# Fitting a nanobody to a molybdopterin synthase sulfur carrier subunit

The target, a bacterial molybdopterin synthase sulfur carrier subunit, poses a problem of mixed chemistry. The site combines nonpolar strand and loop surfaces, acidic and basic side chains, and a tail ending in two glycines. A binder must cover the oily parts while accommodating the charges beside them.

Target sequence: MFNVTVEYFASLREQSGVDQEQVQVRARNYLELYRELQSKHGFDLDAAHVQVAVNDEFTLMSHPVQEGVRVVFIPPIAGG

Starting nanobody: EVQLVESGGGLVQAGGSLRLSCVASGIDISKHIIAWYRQPPGNERDWVATIVRKITLEADSVKGRFTVSRDNAKNTLYLQMNSLEPEDTATYYCWDFDEDIWGQGTLVTVSS

Structure prediction before any mutation:
């Protein structure tokens, strides 16, 4: 179990209805975390089009979840 | 109503610098994805730089020369443009990804 803070932007903020939330999760990596939150909130964005930043650094979706981190899922934007 | 107002454009010689501002109202810019785009004369809008929380991204063509930053107290996004080249001539826009709202743009002209 990991305690993480997830901050939401754009459609993710709209679809979750919150700016951020603290969650306790068993997800092994950020892809699994995204999919769990996607199921919970009904996110329309496909995980394949989402990037993740952990403690304000770009991180692979396959990276293991870490305790106490701040997670931001970034929708596709032109460039980068 | 959400509004973005760009300023700071002008005529500058190649090699010079400008700082653009984008003042937002109706939103807290620290909670939005805000980006700079530019439209060269006769061309499509091109992405320049984006900020998400504290993460910044810049297009390869401007990397090392342009820096995006934000002043949350003033609800303002900045684009510091250094080592300007004639190819940087464009109308520069800020864009709120969350609201899909564009500013009016500010013209930058770089003379040789």
């Amino acid at each position: 179990m990991f305690n993480v803070t997830v901050e939401y932007f754009a459609s993710l903020r709209e679809q979750s209805g919150v700016d951020q939330e603290q969650v306790q999760v068993r997800a092994r990596n950020y892809l699994e975390l995204y999919r769990e939150l996607q199921s919970k909130h009904g996110f329309d964005l496909d995980a394949a089009h989402v990037q993740v930043a952990v403690n304000d650094e770009f991180t692979l979706m396959s990276h293991p979840v870490q305790e106490g981190v701040r997670v931001v899922f970034i929708p596709p934007i032109a460039g980068g | 109503e959400v509004q973005l107002v760009e300023s700071g454009g002008g005529l500058v010689q190649a090699g010079g610098s400008l700082r653009l501002s984008c003042v937002a109202s109706g939103i807290d810019i620290s909670k939005h994805i805000i980006a700079w785009y530019r439209q060269p004369p006769g061309n499509e809008r091109d992405w320049v730089a984006t900020i998400v929380r504290k993460i910044t991204l810049e297009a390869d063509s401007v990397k090392g020369r342009f820096t995006v930053s934000r002043d949350n107290a003033k609800n303002t996004l900045y684009l510091q443009m250094n080592s300007l080249e004639p190819e940087d001539t464009a109308t520069y826009y800020c864009w709120d990804f969350d609201e899909d709202i564009w500013g009016q743009g500010t013209l930058v002209t770089v003379s040789s």

Numbering is sequential along each chain, with no antibody scheme, and all changes are in the binder. Every structure and outcome here comes from computational prediction, not from measurement.

At the start, the binder's CDR2 loop lies against target Phe9, Phe58 and Ile74 and reaches the acids Glu7 and Asp56. CDR1 and CDR3 cover target Pro75 and Ile77, and CDR3 also meets Ala10 and Arg13. Each round modifies the best design so far and is compared with it.

## Round 1: R53M and L57Y

R53M with L57Y is predicted to weaken binding. Binder Arg53 forms salt bridges with target Glu7 and Asp56, whereas neutral methionine only rests against Glu7 and Phe9. Binder Tyr57 keeps leucine's contact with target Phe58, so the lost charge pairing is the likelier cause. Neither change stays.

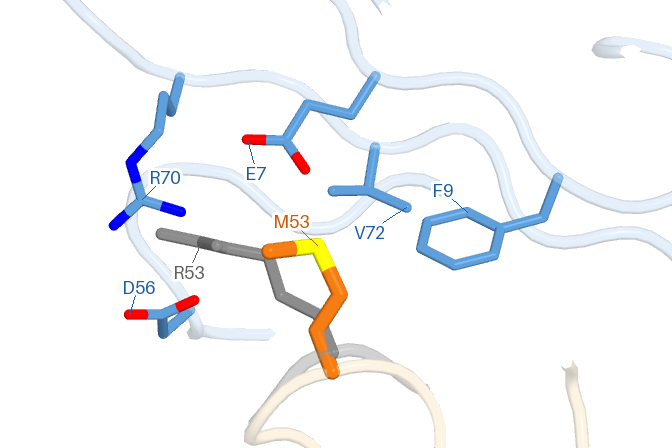
R53M near target Glu7, Phe9 and Asp56, with the old side chain gray, the new one orange and target residues blue. These views use one predicted model apiece and draw its polar contacts as dashes; only those that persist from model to model count as bonds in the text.

## Round 2: I55V

With I55V, computed binding goes up. Valine, one carbon smaller, gives up target Ala53 but keeps Asp56 and Phe58. Elsewhere, binder Tyr37 gains a hydrogen bond to the backbone of target Gly79. The smaller residue may let the binder settle differently, though the local contacts alone do not explain the gain. Val55 is carried forward.

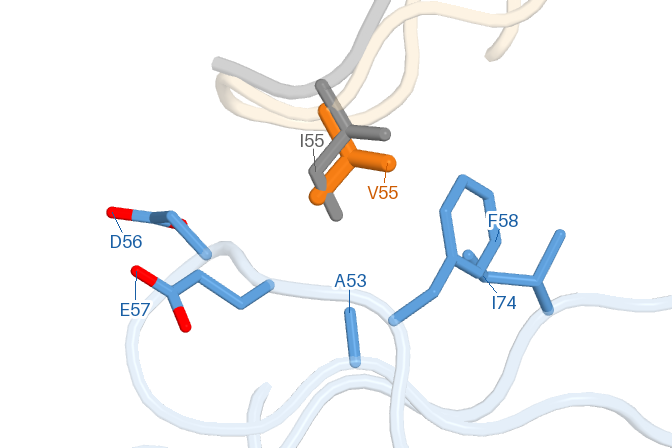
I55V beside target Ala53, Asp56 and Phe58.

## Round 3: R53D and F97I

Computed binding falls sharply with R53D and F97I, and both are discarded. No reliable pose emerges. Aspartate would face the target acids that arginine pairs with, while isoleucine removes the ring covering target Ala10, Pro75 and Ile77. Charge repulsion is plausible, but either change could contribute.

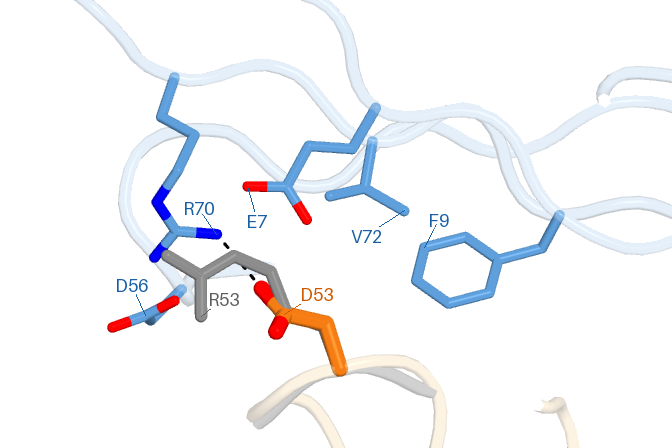
R53D near target Glu7, Asp56 and Arg70.

## Round 4: T50D and V52F

T50D plus V52F is predicted to weaken binding greatly, and the pair is dropped. The model cannot place this variant with confidence. Binder Thr50 normally touches target Ile77, and Val52 sits on Phe9 and Ile74. Burying a charge or crowding a ring into this nonpolar area could each be costly.

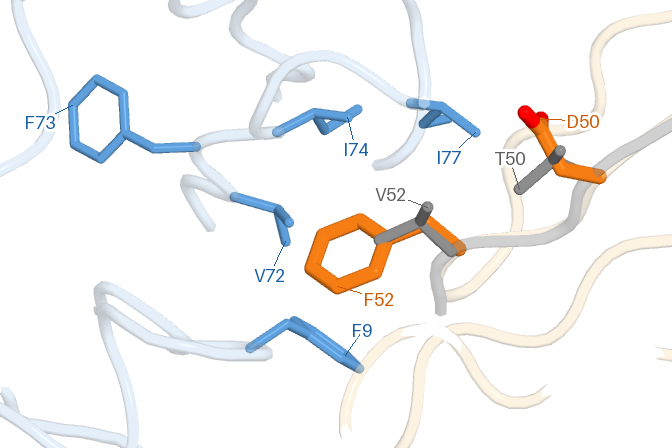
T50D and V52F, laid onto the earlier design's pose, near target Phe9, Ile74 and Ile77.

## Round 5: I33M and F97Y

Together, I33M and F97Y are predicted to strengthen binding. Flexible Met33 in CDR1 keeps target Phe9 and Pro75 and also reaches Ile77. Binder Tyr97 leaves target Ala10 and Pro75 but stays on Ile77 and hydrogen-bonds to its backbone. Better engagement of that residue may explain the gain, though credit cannot be divided. Both changes are kept.

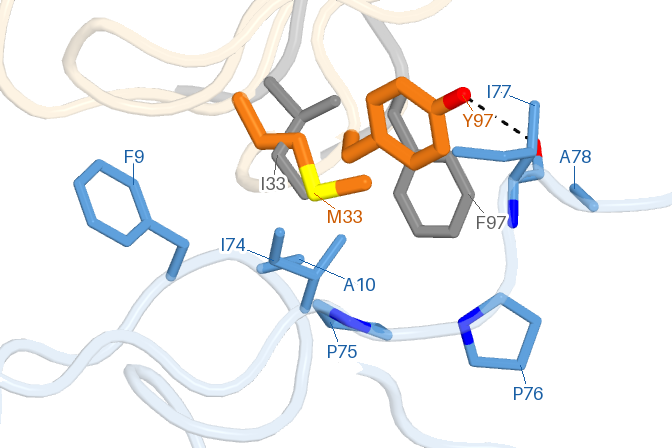
I33M and F97Y around target Phe9, Pro75 and Ile77.

## Round 6: V55T and Y97F

Computed binding goes down with V55T and Y97F. Binder Thr55 gains a hydrogen bond to the backbone of target Asp56, while Phe97, lacking a hydroxyl, loses the one to Ile77. The trade appears unfavorable, although a polar group beside target Phe58 may also cost something. Val55 and Tyr97 remain.

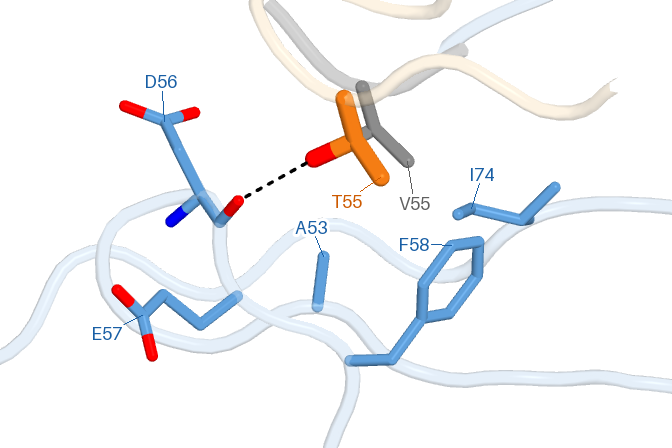
V55T beside target Ala53, Asp56 and Phe58.

## Round 7: R53N and L57N

R53N and L57N bring a large drop in computed binding and are set aside. Binder Asn53 hydrogen-bonds to target Glu7 but cannot make arginine's salt bridges. Binder Asn57 retains target Ile77 and loses Phe58. These short amides probably sacrifice both charge pairing and hydrophobic cover.

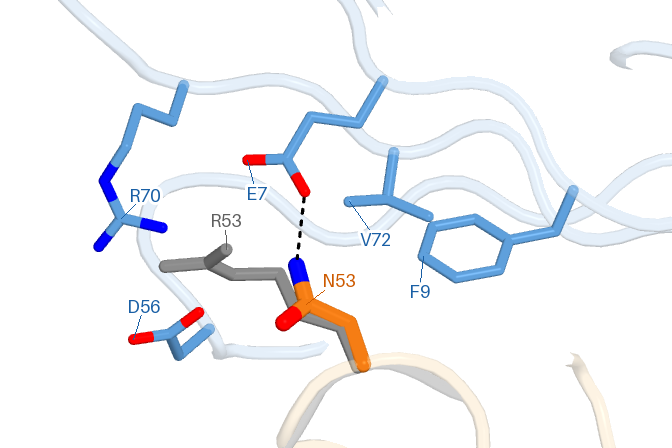
R53N among target Glu7, Phe9 and Val72.

## Round 8: H32N and V55L

H32N with V55L leaves computed binding about level. Asn32 in CDR1 preserves histidine's hydrogen bond to target Arg13. Binder Leu55 adds contacts with target Ala53 and Glu57, but binder Lys31 loses its salt bridge to target Asp19. Gains and losses may cancel, and neither change is adopted.

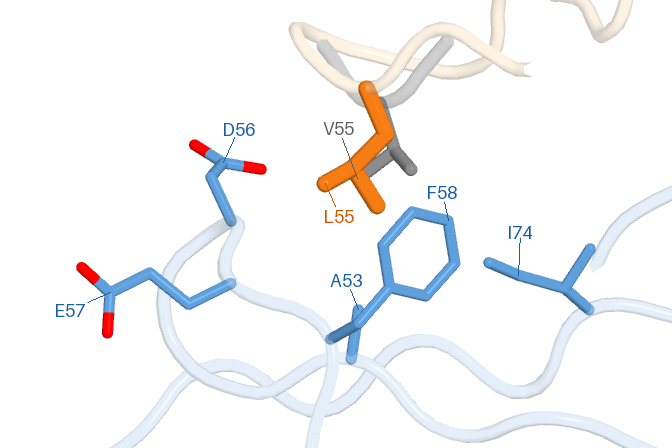
V55L against target Ala53, Asp56, Glu57 and Phe58.

## Round 9: L57F

L57F makes little difference to computed binding. The ring exchanges target Phe58 for Ile74 while still touching Ile77, apparently trading one hydrophobic contact for a comparable one. The binder keeps Leu57.

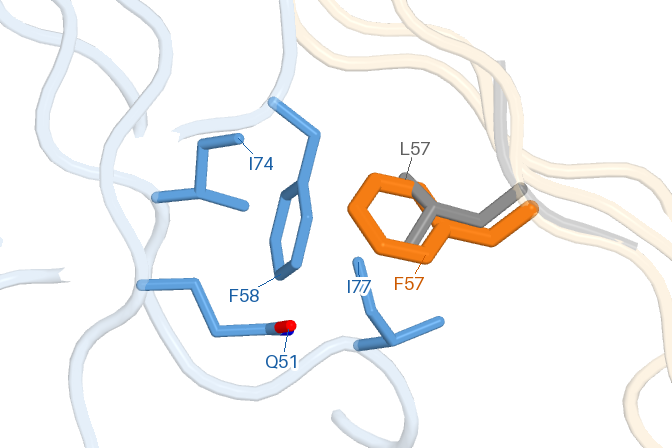
L57F near target Phe58, Ile74 and Ile77.

## Round 10: V52Y and R53D

Combining V52Y and R53D is predicted to weaken binding severely, so neither is retained. The pose is too uncertain to read new contacts. Tyrosine may crowd target Phe9 and Ile74, and aspartate may repel Glu7 and Asp56, but the pair cannot separate these effects.

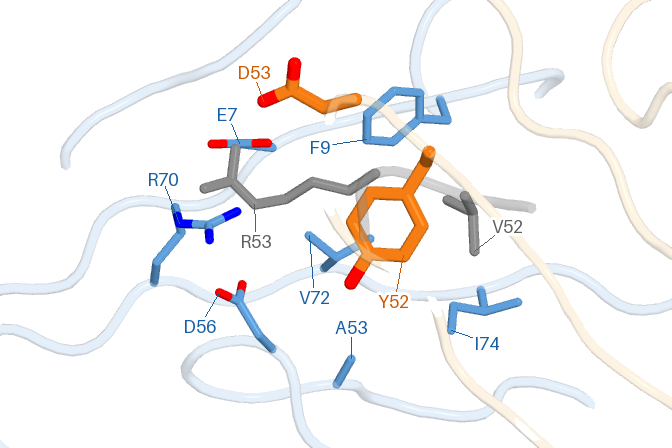
V52Y and R53D near target Glu7, Phe9, Asp56 and Ile74.

## Round 11: V55F and T56I

With V55F and T56I, computed binding drops steeply, and both are rejected. Binder Phe55 adds target Ala53 and Ile74, while binder Ile56 loses threonine's marginal touch on target Phe58. The ring may displace its neighbors: binder Arg53 stops packing against target Asp56 and Arg70, and binder Leu57 leaves Phe58.

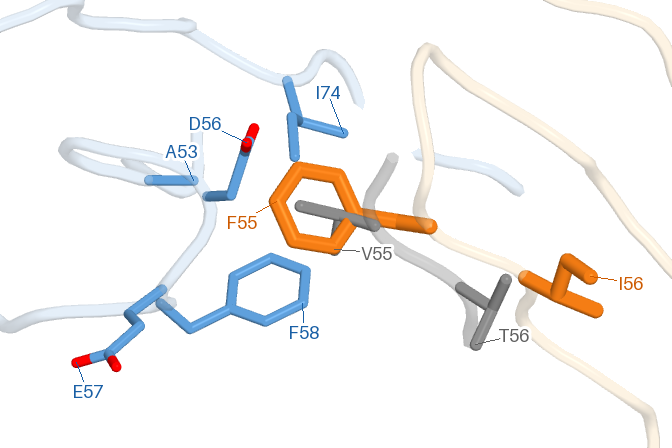
V55F among target Ala53, Asp56, Phe58 and Ile74.

## Round 12: R53Y

R53Y alone sends computed binding far down. Tyrosine lies against target Glu7, Phe9, Arg70 and Val72 and hydrogen-bonds to Asp56, yet forms no salt bridge. Binder Lys31 also loses its bridge to target Asp19. Broad packing seems a poor substitute for positive charge here, so Arg53 stays.

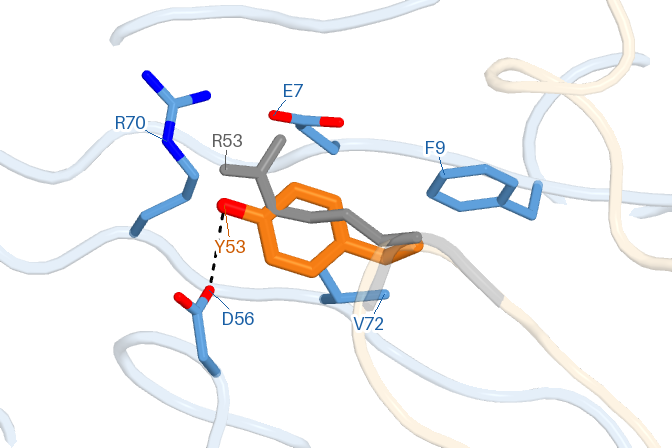
R53Y among target Glu7, Phe9, Asp56, Arg70 and Val72.

## Round 13: V55L and Y97W

V55L paired with Y97W is predicted to weaken binding markedly and is abandoned. Binder Leu55 keeps valine's contacts and adds target Ala53. Binder Trp97 touches target Ala10 but loses both the packing and the hydrogen bond at Ile77. Since Leu55 is tolerated in round 8, tryptophan is the stronger suspect.

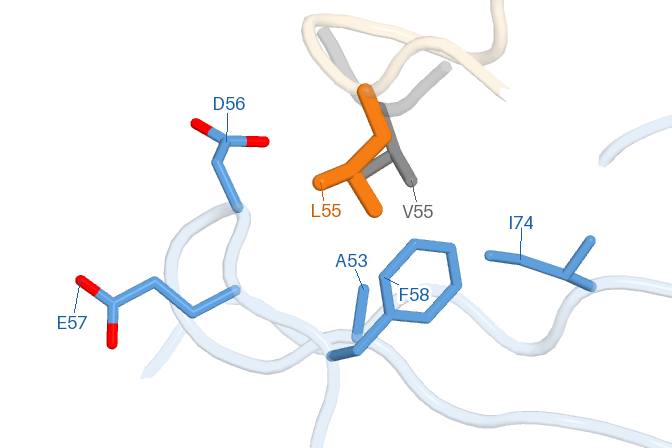
V55L beside target Ala53, Asp56 and Phe58.

## Round 14: K54R and Y97D

Computed binding declines with K54R and Y97D, and neither is kept. Binder Arg54 adds a salt bridge with target Asp56, but binder Asp97 leaves target Ile77 for Ala10. New contacts from framework Tyr37 and Trp95 to the target's tail apparently fail to compensate.

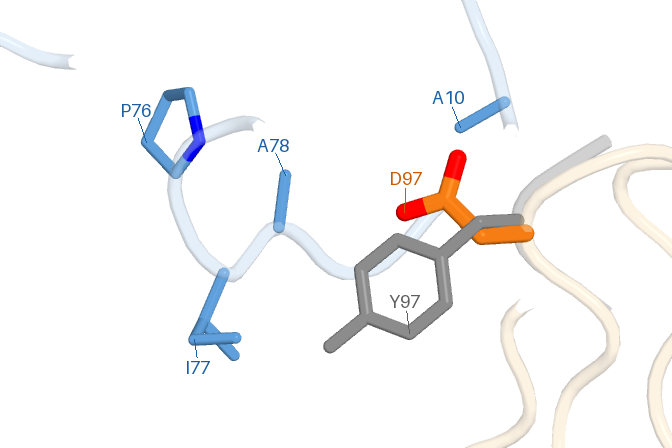
Y97D near target Ala10, Ile77 and Ala78, in the variant that also carries K54R.

## Round 15: Y97D

By itself, Y97D is predicted to weaken binding. Aspartate again touches only target Ala10, and binder Leu57 also loses target Ile77. This change is thus enough to account for the previous round's decline, probably because a small acid cannot cover Ile77. Tyr97 is retained.

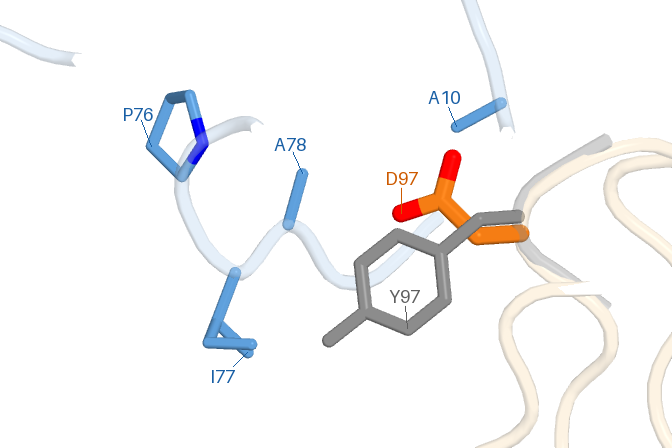
Y97D near target Ala10, Pro76 and Ile77.

## Round 16: D98L and D100K

D98L and D100K together raise computed binding. Binder Asp98 has a salt bridge to target Arg13 and a hydrogen bond to Ala10's backbone. Leucine gives up both and lies against Ala10, Arg13 and Glu14. At binder position 100, where aspartate makes no lasting contact, lysine pairs with target Glu14. Removing two acids near that glutamate may also help. Both changes go forward, their separate effects unknown.

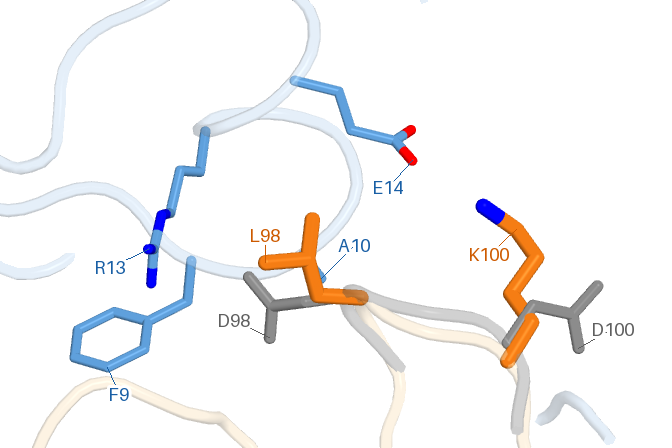
D98L and D100K beside target Ala10, Arg13 and Glu14.

## Round 17: V52L and L98H

V52L with L98H lowers computed binding substantially, so both are dropped. Binder Leu52 touches the same target Phe9 and Ile74 as valine. Binder His98 loses target Glu14 but gains Phe9 and a hydrogen bond to Ala10's backbone. These contacts do not explain so large a loss, though crowding at position 52 is possible.

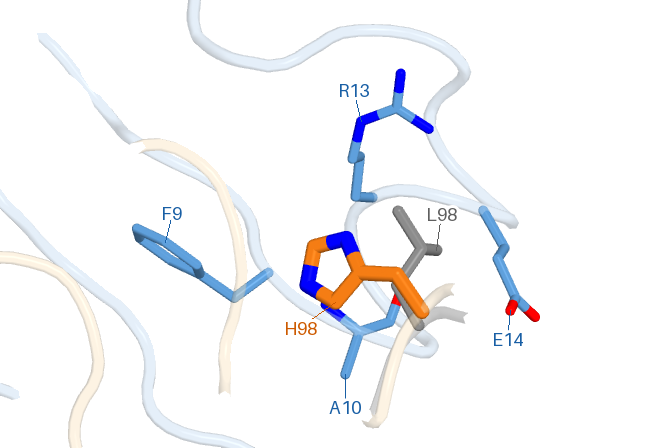
L98H near target Phe9, Ala10, Arg13 and Glu14.

## Round 18: R53K and L98D

R53K and L98D are predicted to weaken binding, and neither is adopted. Binder Lys53 keeps both salt bridges but no longer packs against target Asp56 and Arg70. Binder Asp98 regains its polar links to target Ala10 and Arg13 while losing leucine's packing. Reduced surface contact at either position could be responsible.

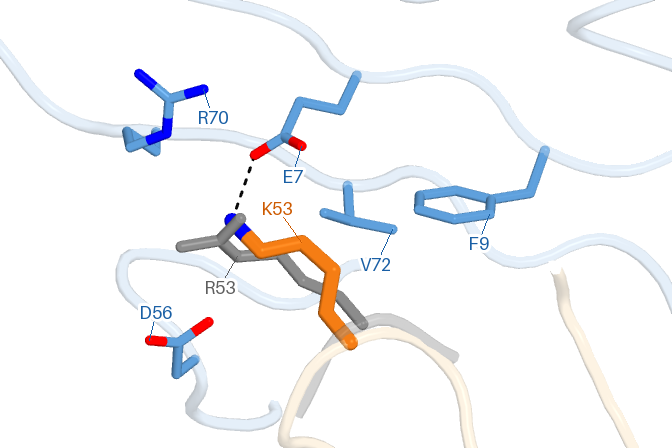
R53K near target Glu7, Asp56 and Arg70.

## The resulting design

The best design overall comes from round 16 and carries I33M, I55V, F97Y, D98L and D100K. Its predicted binding is far stronger than that of the start, and its interface is modelled with confidence.

Final nanobody: EVQLVESGGGLVQAGGSLRLSCVASGIDISKHMIAWYRQPPGNERDWVATIVRKVTLEADSVKGRFTVSRDNAKNTLYLQMNSLEPEDTATYYCWDYLEKIWGQGTLVTVSS

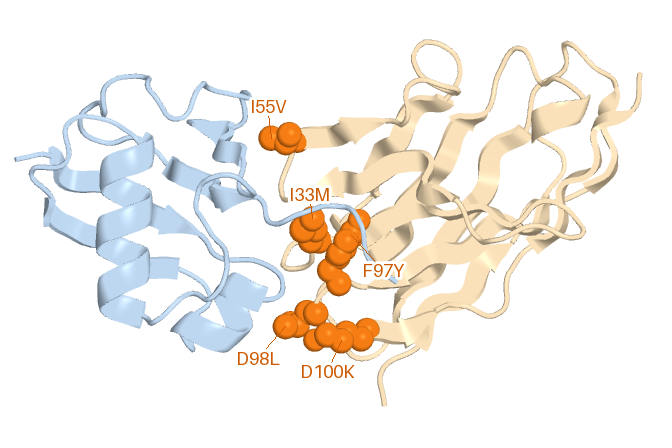
The final complex, with the target pale blue, the binder pale orange and side chains that differ from the start as orange spheres.

## What this target wants from a binder

The predictions favor a hydrophobic center. Binder Met33, Trp47, Thr50, Leu57 and Tyr97 surround target Ile77, with tyrosine also bonding to its backbone. Binder Val52 covers target Phe9 and Ile74, and Val55 meets Phe58. Position 55 does well with a small aliphatic residue, while position 57 accepts leucine or phenylalanine.

At the edges, they favor positive charge facing the target's acids: binder Arg53 at Glu7 and Asp56, despite nearby target Arg70, and binder Lys100 at Glu14, accompanied by nonpolar Leu98.

The clearest things to avoid, each tested singly, are tyrosine at binder position 53 and aspartate at 97. Evidence from paired changes also argues against other neutral or acidic residues at 53, anything larger than valine at 52, aspartate at 50, phenylalanine at 55 and tryptophan at 97. Extra contacts alone do not reliably raise computed binding, so new ones should preserve the Arg53 salt bridges and the cover over target Ile77.